The target is a bacterial acylphosphatase: MIAKKIRVFGRVQGIFFRHSSKIKANELGIRGYAQNREDGSVEIFVQGEDEAIENFVAWARKGPDSAEVKDIKIETIESEKKFNDFYIL

The starting nanobody, with residues numbered sequentially along the chain: QVQLQESGGGLVQAGGSLRLSCAASGTISRIDVTGWYRQAPGKERELVAGISSGGTPFYADSVKSRFTISRDNAKNTVYLQMNSLKPEDTAVYYCAAELRYGSEEDYWGQGTQVTVSS

Backbone model:
């Protein structure tokens, strides 16, 4: 089980990116959160199996149909608190 | 907290129209976007349409040009006008809302059934 912190930039807030992230995460068995940031980005923390995380990242590069992702930044995180769900923050 | 109440679902023939309503109540001043998802039997929920607090609409590709979302701020109600309905639009339609910041909850209505007969 690994964790990643993802930051997506572009037209990503106010278009259900966080709800769509939760639906995708639940489909993949991923826990964590999605949170709007003041700079207009969405921060997504995901923890789960390596393959599931890779699939989530691939999805996040595009997001829901409503989104226009212009940039994505990804950081691998070791040993964090475990989430029991995927939260919208 | 936010409560969402959908109405307007029902049975309609292909090519027909329906209008869904979603009335919001509670701490609604913090809502960033309101809209609809739908879930057909055996499928995951999918985004249909939404409208930002600023009034900007957006749509899934599958419903673009056939569905129109609008908002009546005085009634805190969002409407989904669904035209040229197809059997593949058959689903439970769920109203959804996101807050801008600080909520640990995703808000959903109870759902309203839309059935399009061929």

All structures here were computed, and each mutation's effect was judged from a model's confidence in the interface, not from measurement.

## Val33Met and Tyr107Phe

In the nanobody, CDR1 Val33 rested against target Gly14 and Phe16, while CDR3 Tyr107 only grazed target His19. The variant was predicted to bind far worse than the parent sequence. Met33 kept the same partners and Phe107 had no stable contact. Elsewhere, binder Glu98 gained a hydrogen bond to the target's Phe16 backbone, and binder Asp61 lost its backbone bond to target Asp65. Methionine may have been too long here, though these small shifts hardly explained the drop.

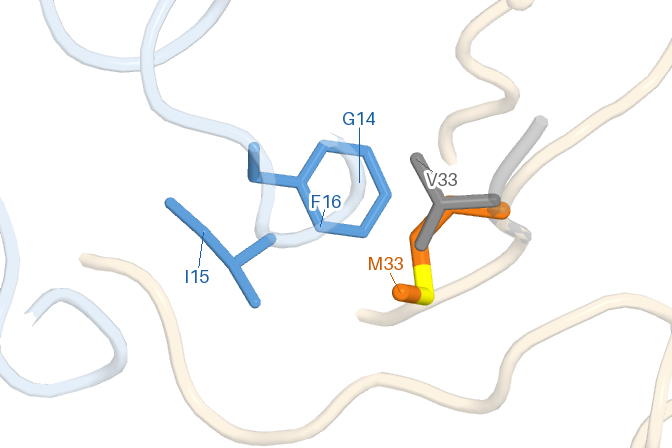
Val33Met near target Gly14, Ile15 and Phe16, with the old side chain gray, the new one orange and target residues blue. These views use one predicted model apiece and draw its polar contacts as dashes; the discussion ignores those that don't recur across predictions.

## Phe58Leu and Leu99Val

Phe58 in CDR2 packed against target Ile15, Phe16 and Ser66, and Leu99 in CDR3 hydrogen-bonded to target Arg18 through its backbone. By the model, binding became much less likely. Val99 preserved that bond, but Leu58 no longer reached Phe16. The lost aromatic packing was the likelier cause.

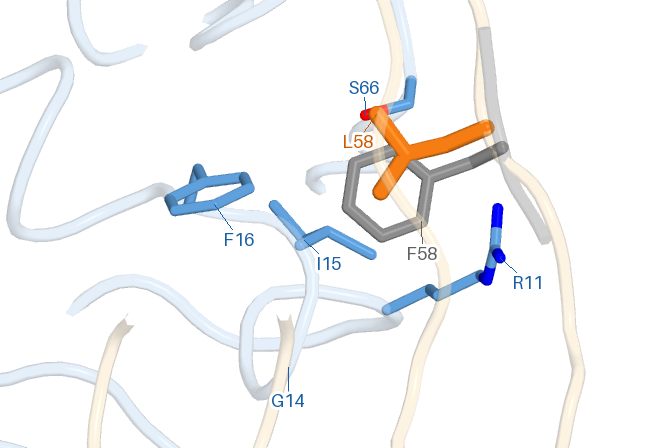
Phe58Leu beside target Ile15, Phe16 and Ser66.

## Asp32Tyr and Glu98Ile

CDR1 Asp32 brushed target Gly14. CDR3 Glu98 lay against target Phe16, Arg18 and His19, forming a salt bridge with Arg18 and hydrogen bonds to His19's side chain and backbone. This pair was predicted to bind much worse, and the model could not place the nanobody confidently. Isoleucine can supply neither the charge nor those hydrogen bonds, which made it the main suspect.

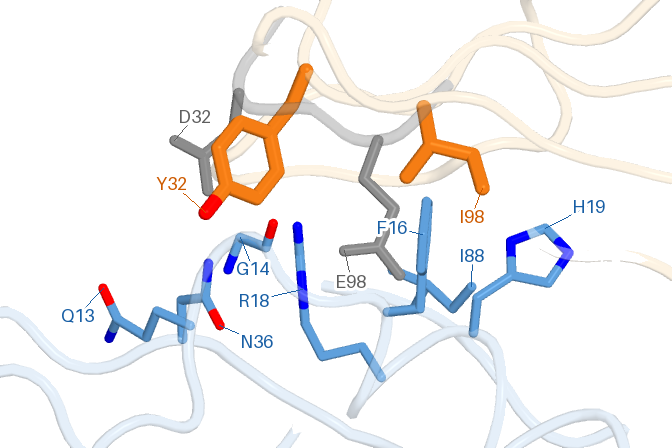
Glu98Ile and Asp32Tyr with target Gly14, Phe16, Arg18 and His19.

## Ile28Thr and Val33Ala

Within CDR1, Ile28 had no consistent target contact, and Val33 touched target Gly14 and Phe16. Predicted binding was about unchanged, so the parent sequence stayed. Thr28 remained off the interface, and Ala33 kept Phe16 while giving up Gly14. Small gains elsewhere, including a hydrogen bond from binder Tyr37 to the target's Ser20 backbone, may have compensated. Position 33 seemed to accept a smaller side chain.

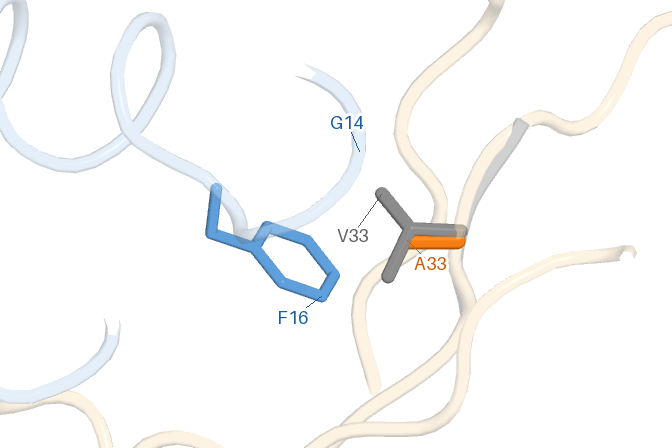
Val33Ala next to target Gly14 and Phe16.

## Gly35Asp and Arg100Lys

Gly35 of CDR1 sat at the edge of target Phe16, and the backbone of CDR3 Arg100 hydrogen-bonded to target Arg18 and Asn36. The variant was far less likely to bind, by the model, which found no reliable pose. Lysine retains arginine's charge and backbone groups, so the more plausible problem was a carboxylate crowded in beside Phe16, where glycine had needed no room.

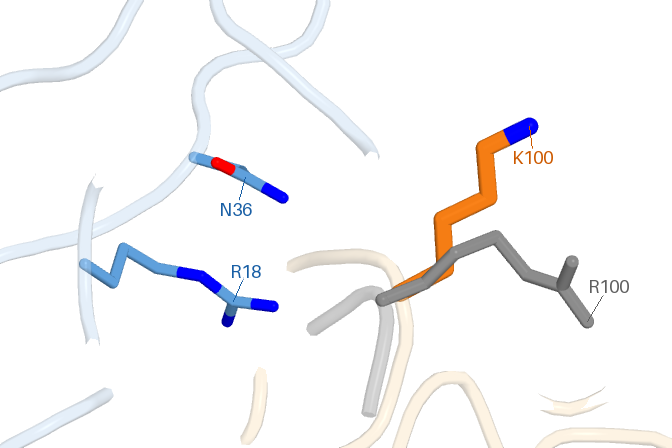
Arg100Lys with target Arg18 and Asn36.

## Asp32Ser and Phe58Tyr

The binder's Asp32 had marginal contact with target Gly14, while its Phe58 covered target Ile15, Phe16 and Ser66. Predicted binding fell sharply. Ser32 only skimmed Gly14 and Arg18. Tyr58 packed against target Asp65 and Ser66, leaving Ile15 and Phe16, and binder Asp61 lost its bond to Asp65. The added hydroxyl probably drew the ring off its hydrophobic partners.

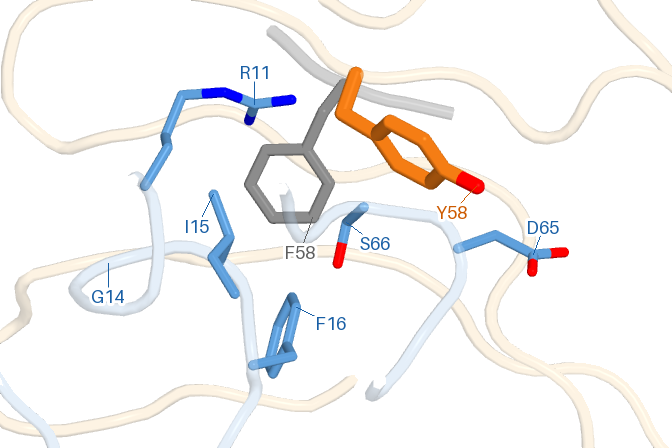
Phe58Tyr among target Ile15, Phe16, Asp65 and Ser66.

## Glu98Phe and Leu99Asp

These CDR3 neighbours both engaged target Arg18, Glu98 by a salt bridge and Leu99 through its backbone. Glu98 also hydrogen-bonded to target His19. The model predicted far worse binding and gave no trustworthy pose. A phenyl ring could not replace the carboxylate's polar bonds, and an acid one position along apparently did not stand in for it.

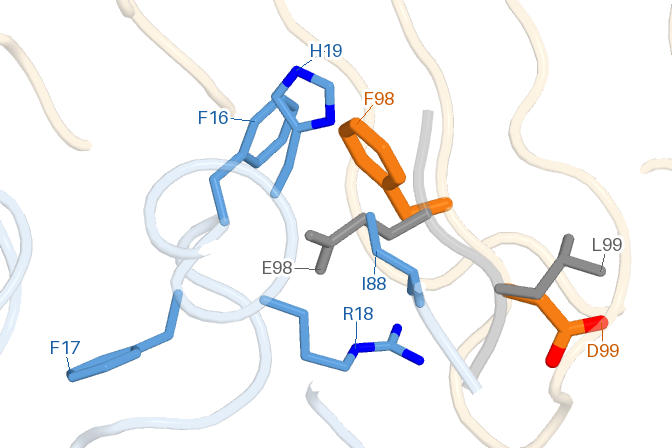
Glu98Phe and Leu99Asp near target Phe16, Arg18 and His19.

## Arg100Gln and Glu104Leu

In CDR3, Arg100 made backbone hydrogen bonds to target Arg18 and Asn36, and Glu104 leaned on target Leu89. The variant was about as likely to bind as the parent sequence, by the model, and was not kept. Gln100 made the same bonds, while Leu104 lost steady contact with the target. Position 100 appeared to work through its main chain, and the packing at 104 looked dispensable.

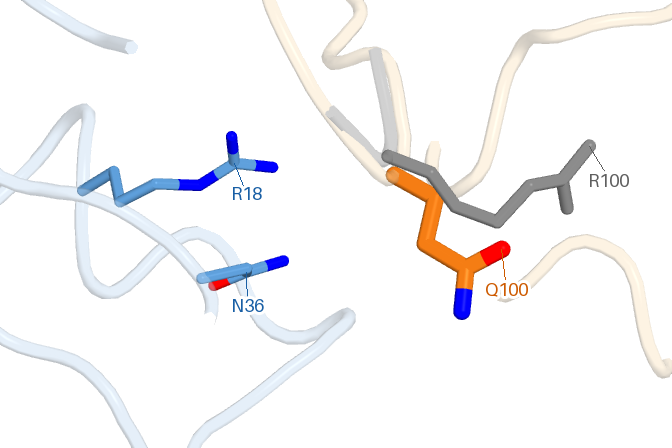
Arg100Gln beside target Arg18 and Asn36.

## Phe58Leu and Ser103Arg

Binder Phe58 lay against target Ile15, Phe16 and Ser66, and CDR3 Ser103 lightly touched target Ile88 and Leu89. Together the mutations were predicted to bind much worse. Arg103 was as peripheral as the serine, while Leu58 again lost Phe16. The same loss alongside a different second mutation strengthened the case for phenylalanine at 58.

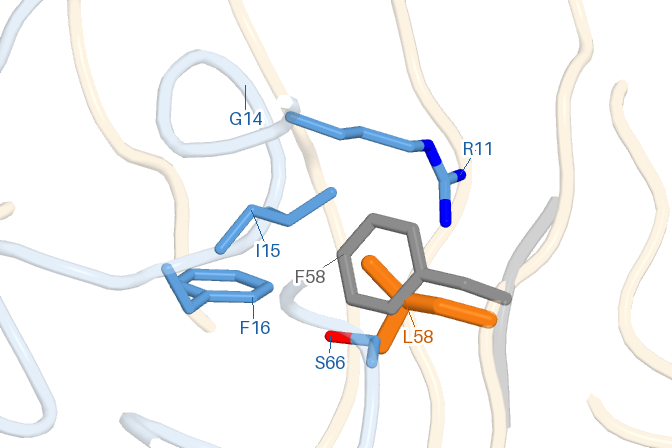
Phe58Leu with target Ile15, Phe16 and Ser66 around it.

## Thr34Glu and Gly102Ser

CDR1 Thr34 was just within reach of target Phe16, as CDR3 Gly102 was of target Leu89. The model rated this variant less likely to bind. Glu34 remained marginal, Ser102 hydrogen-bonded to the target's Ile88 backbone, and binder Glu98 gained a bond to the Arg18 backbone. These contacts did not explain the decline, though losing glycine's flexibility could have strained the loop.

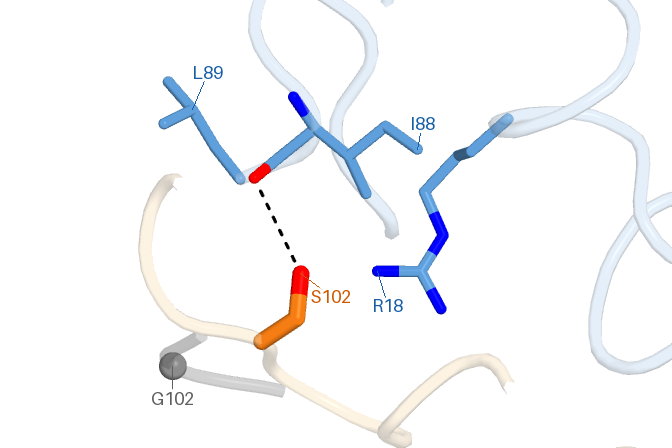
Gly102Ser near target Arg18, Ile88 and Leu89, with the old binder laid onto the new pose.

## Glu98Ile and Asp106Trp

Both CDR3 acids formed salt bridges, Glu98 with target Arg18 and Asp106 with target Lys22. Asp106 also packed against target His19 and Ile88. Binding was predicted to be far worse, with no confident placement of the nanobody. Hydrophobic side chains probably suited this basic patch poorly. Since Glu98Ile had already accompanied such a collapse, tryptophan's own effect stayed unknown.

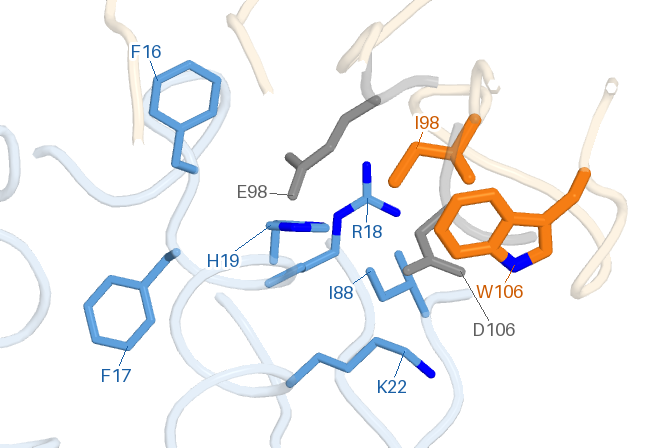
Glu98Ile and Asp106Trp facing target Arg18, His19, Lys22 and Ile88.

## Asp32Tyr and Tyr59Phe

Binder Asp32 scarcely met target Gly14, and CDR2 Tyr59 had no lasting target contact. This variant was predicted to bind better and became the parent sequence. Tyr32 packed against target Gln13 and Gly14, while Phe59 grazed Asp65 and Ser66. Binder Tyr37 gained a hydrogen bond to the target's Ser20 backbone, and binder Asp61 packed against Asp65. Fuller contact at 32 may have helped, although neither mutation was isolated. The result also pointed to Glu98Ile as the trouble in its earlier pairing with Asp32Tyr.

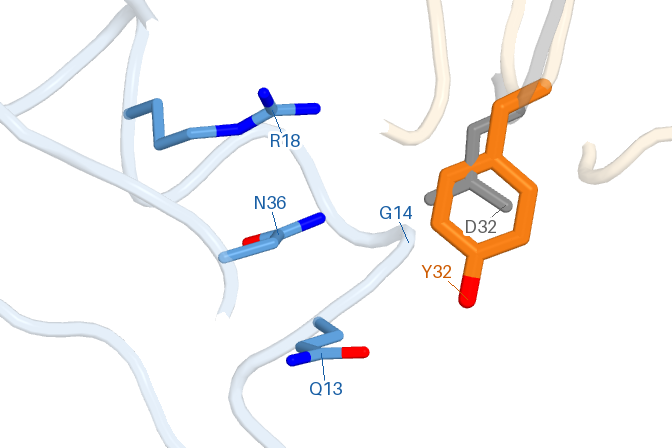
Asp32Tyr beside target Gln13 and Gly14.

## Phe58Leu and Glu98Asp

The binder's Phe58 packed on the target's Ile15, Phe16 and Ser66, while its Glu98 bonded to Arg18 and His19. Compared with the new parent sequence, the variant was much less likely to bind, by the model, and its pose was uncertain. Aspartate keeps the charge but may have been too short to reach both partners. Phe58Leu, already suspect, could have shared the blame.

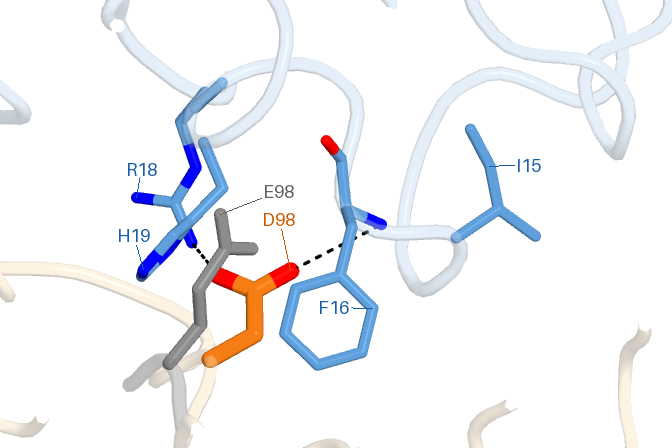
Glu98Asp near target Phe16, Arg18 and His19.

## Ala96Val and Leu99Phe

CDR3 Ala96 touched target Phe16, and Leu99 offered its backbone to target Arg18. The prediction was essentially level, leaving the parent sequence in place. Val96 reached target His19 as well as Phe16, Phe99 kept the backbone bond, and binder Tyr32 lost target Gln13. There seemed to be room for a slightly larger nonpolar residue at 96, and for a ring at 99.

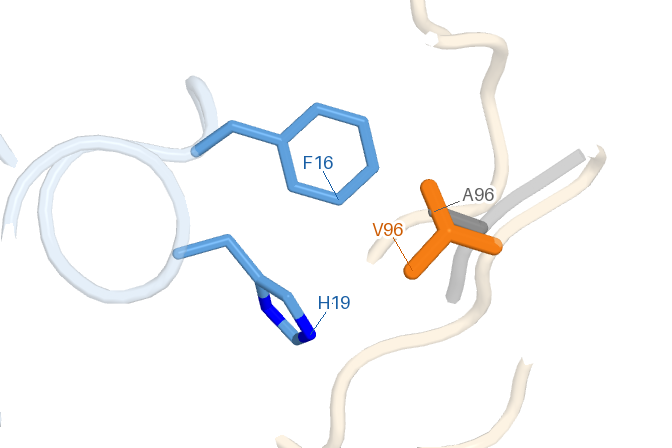
Ala96Val with target Phe16 and His19.

## Ala96Lys and Tyr101Ser

In CDR3, Ala96 rested on target Phe16 and Tyr101 on target Asn36. The variant was predicted to bind far worse. Lys96 contacted Phe16 and His19, while Ser101 left Asn36 and only brushed target Arg18 and Leu89. Binder Pro57 gained a backbone bond to target Arg11, but framework Tyr37 lost its hydrogen bonds to Ser20 and its packing on Ile23. The long, charged lysine may have disturbed the interface core, and losing the ring at 101 may have added to the cost.

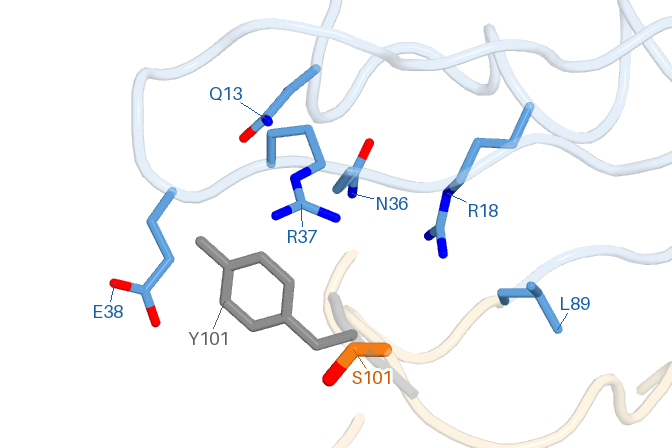
Tyr101Ser near target Arg18, Asn36 and Leu89.

## Tyr32Lys and Ala96Ser

Binder Tyr32 lay against target Gln13 and Gly14, and binder Ala96 against target Phe16. By the model, the chance of binding dropped steeply. Lys32 made only glancing contact with Gly14 and Asn36. Ser96 traded Phe16 packing for a hydrogen bond to target His19, while binder Glu98 lost its bond to that side chain. Serine may have competed for the histidine, and lysine may have been unwelcome near target Arg18.

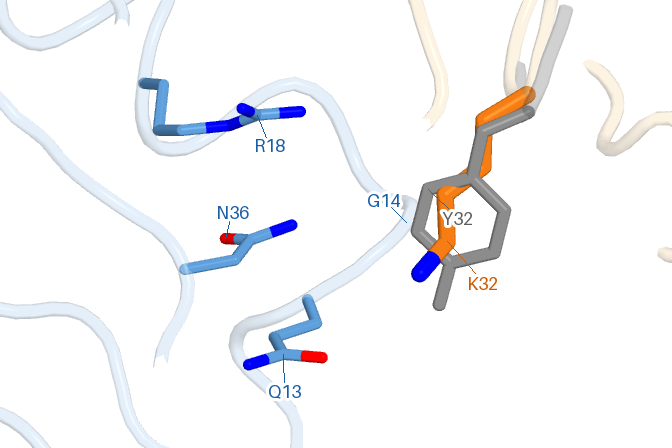
Tyr32Lys among target Gln13, Gly14, Arg18 and Asn36.

## Tyr32Gln and Tyr107Asp

CDR1 Tyr32 packed against target Gln13 and Gly14, whereas CDR3 Tyr107 hardly touched target His19. The model found this variant more likely to bind, and it became the parent sequence. Gln32 retained Gly14, Asp107 hydrogen-bonded to His19, and binder Ser103 settled against target Ile88. A carboxylate suits a histidine in a basic patch, so Asp107 plausibly contributed, though the mutations were not separated. Position 32 evidently did not require a ring.

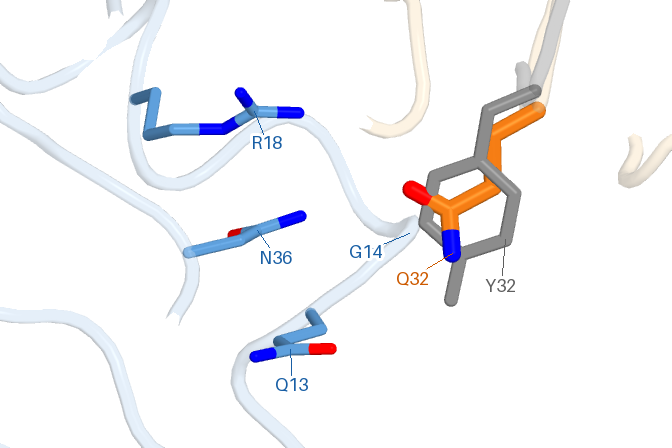
Tyr32Gln near target Gln13, Gly14 and Arg18.

## Val33Asn and Glu98Gln

Binder Val33 touched target Gly14 and Phe16, and binder Glu98 held target Arg18 by a salt bridge and His19 by hydrogen bonds. The variant was predicted to bind worse and was dropped. Asn33 kept valine's partners. Gln98 preserved the packing and the His19 bonds but lost the salt bridge, while binder Gln32 gained a hydrogen bond to Arg18. The missing charge was a likely cost, as was a polar amide beside Phe16. Keeping glutamate's shape may explain why the drop was milder than with other replacements at 98.

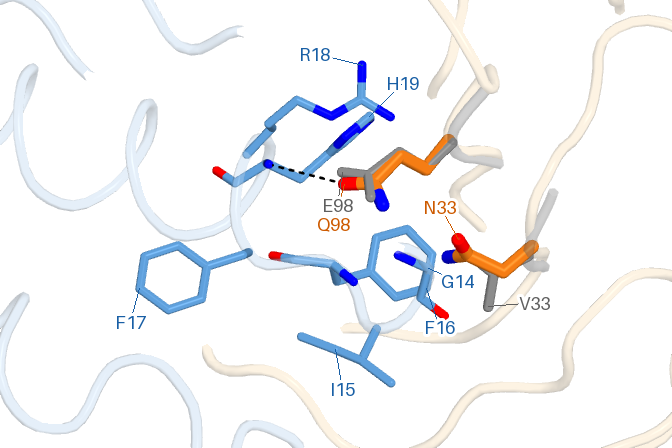
Glu98Gln and Val33Asn with target Gly14, Phe16, Arg18 and His19.

## What the predictions favored

The best design carried Asp32Gln, Tyr59Phe and Tyr107Asp. It had a confidently modelled interface and was predicted to bind better than the starting nanobody.

Its sequence: QVQLQESGGGLVQAGGSLRLSCAASGTISRIQVTGWYRQAPGKERELVAGISSGGTPFFADSVKSRFTISRDNAKNTVYLQMNSLKPEDTAVYYCAAELRYGSEEDDWGQGTQVTVSS

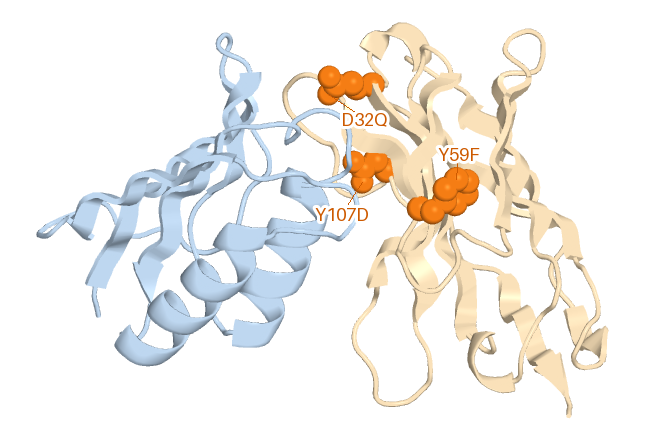
The whole final complex, with the target pale blue, the binder pale orange and side chains that differ from the start as orange spheres.

The predictions favored a snug, largely nonpolar pocket for target Phe16, built from binder Val33, Tyr37, Leu47, Phe58 and Ala96. Phenylalanine was preferred at 58, and small nonpolar residues at 33 and 96. Framework Tyr37, Arg45 and Trp108 covered target Ile23, with Tyr37 also bonding to Ser20, though none of them was varied.

At target Arg18 and His19, the model favored glutamate at binder position 98, apparently for both its reach and its charge. Aspartate at 107 gave His19 another partner. Binder positions 99 and 100 bonded through their backbones and accepted some side-chain changes, while tyrosine or glutamine at 32 could pack against target Gly14.

Judging from paired mutations, the changes to avoid were replacing Glu98 or Phe58, filling Gly35 with an acid, and putting long or polar side chains at 33 or 96, next to target Phe16.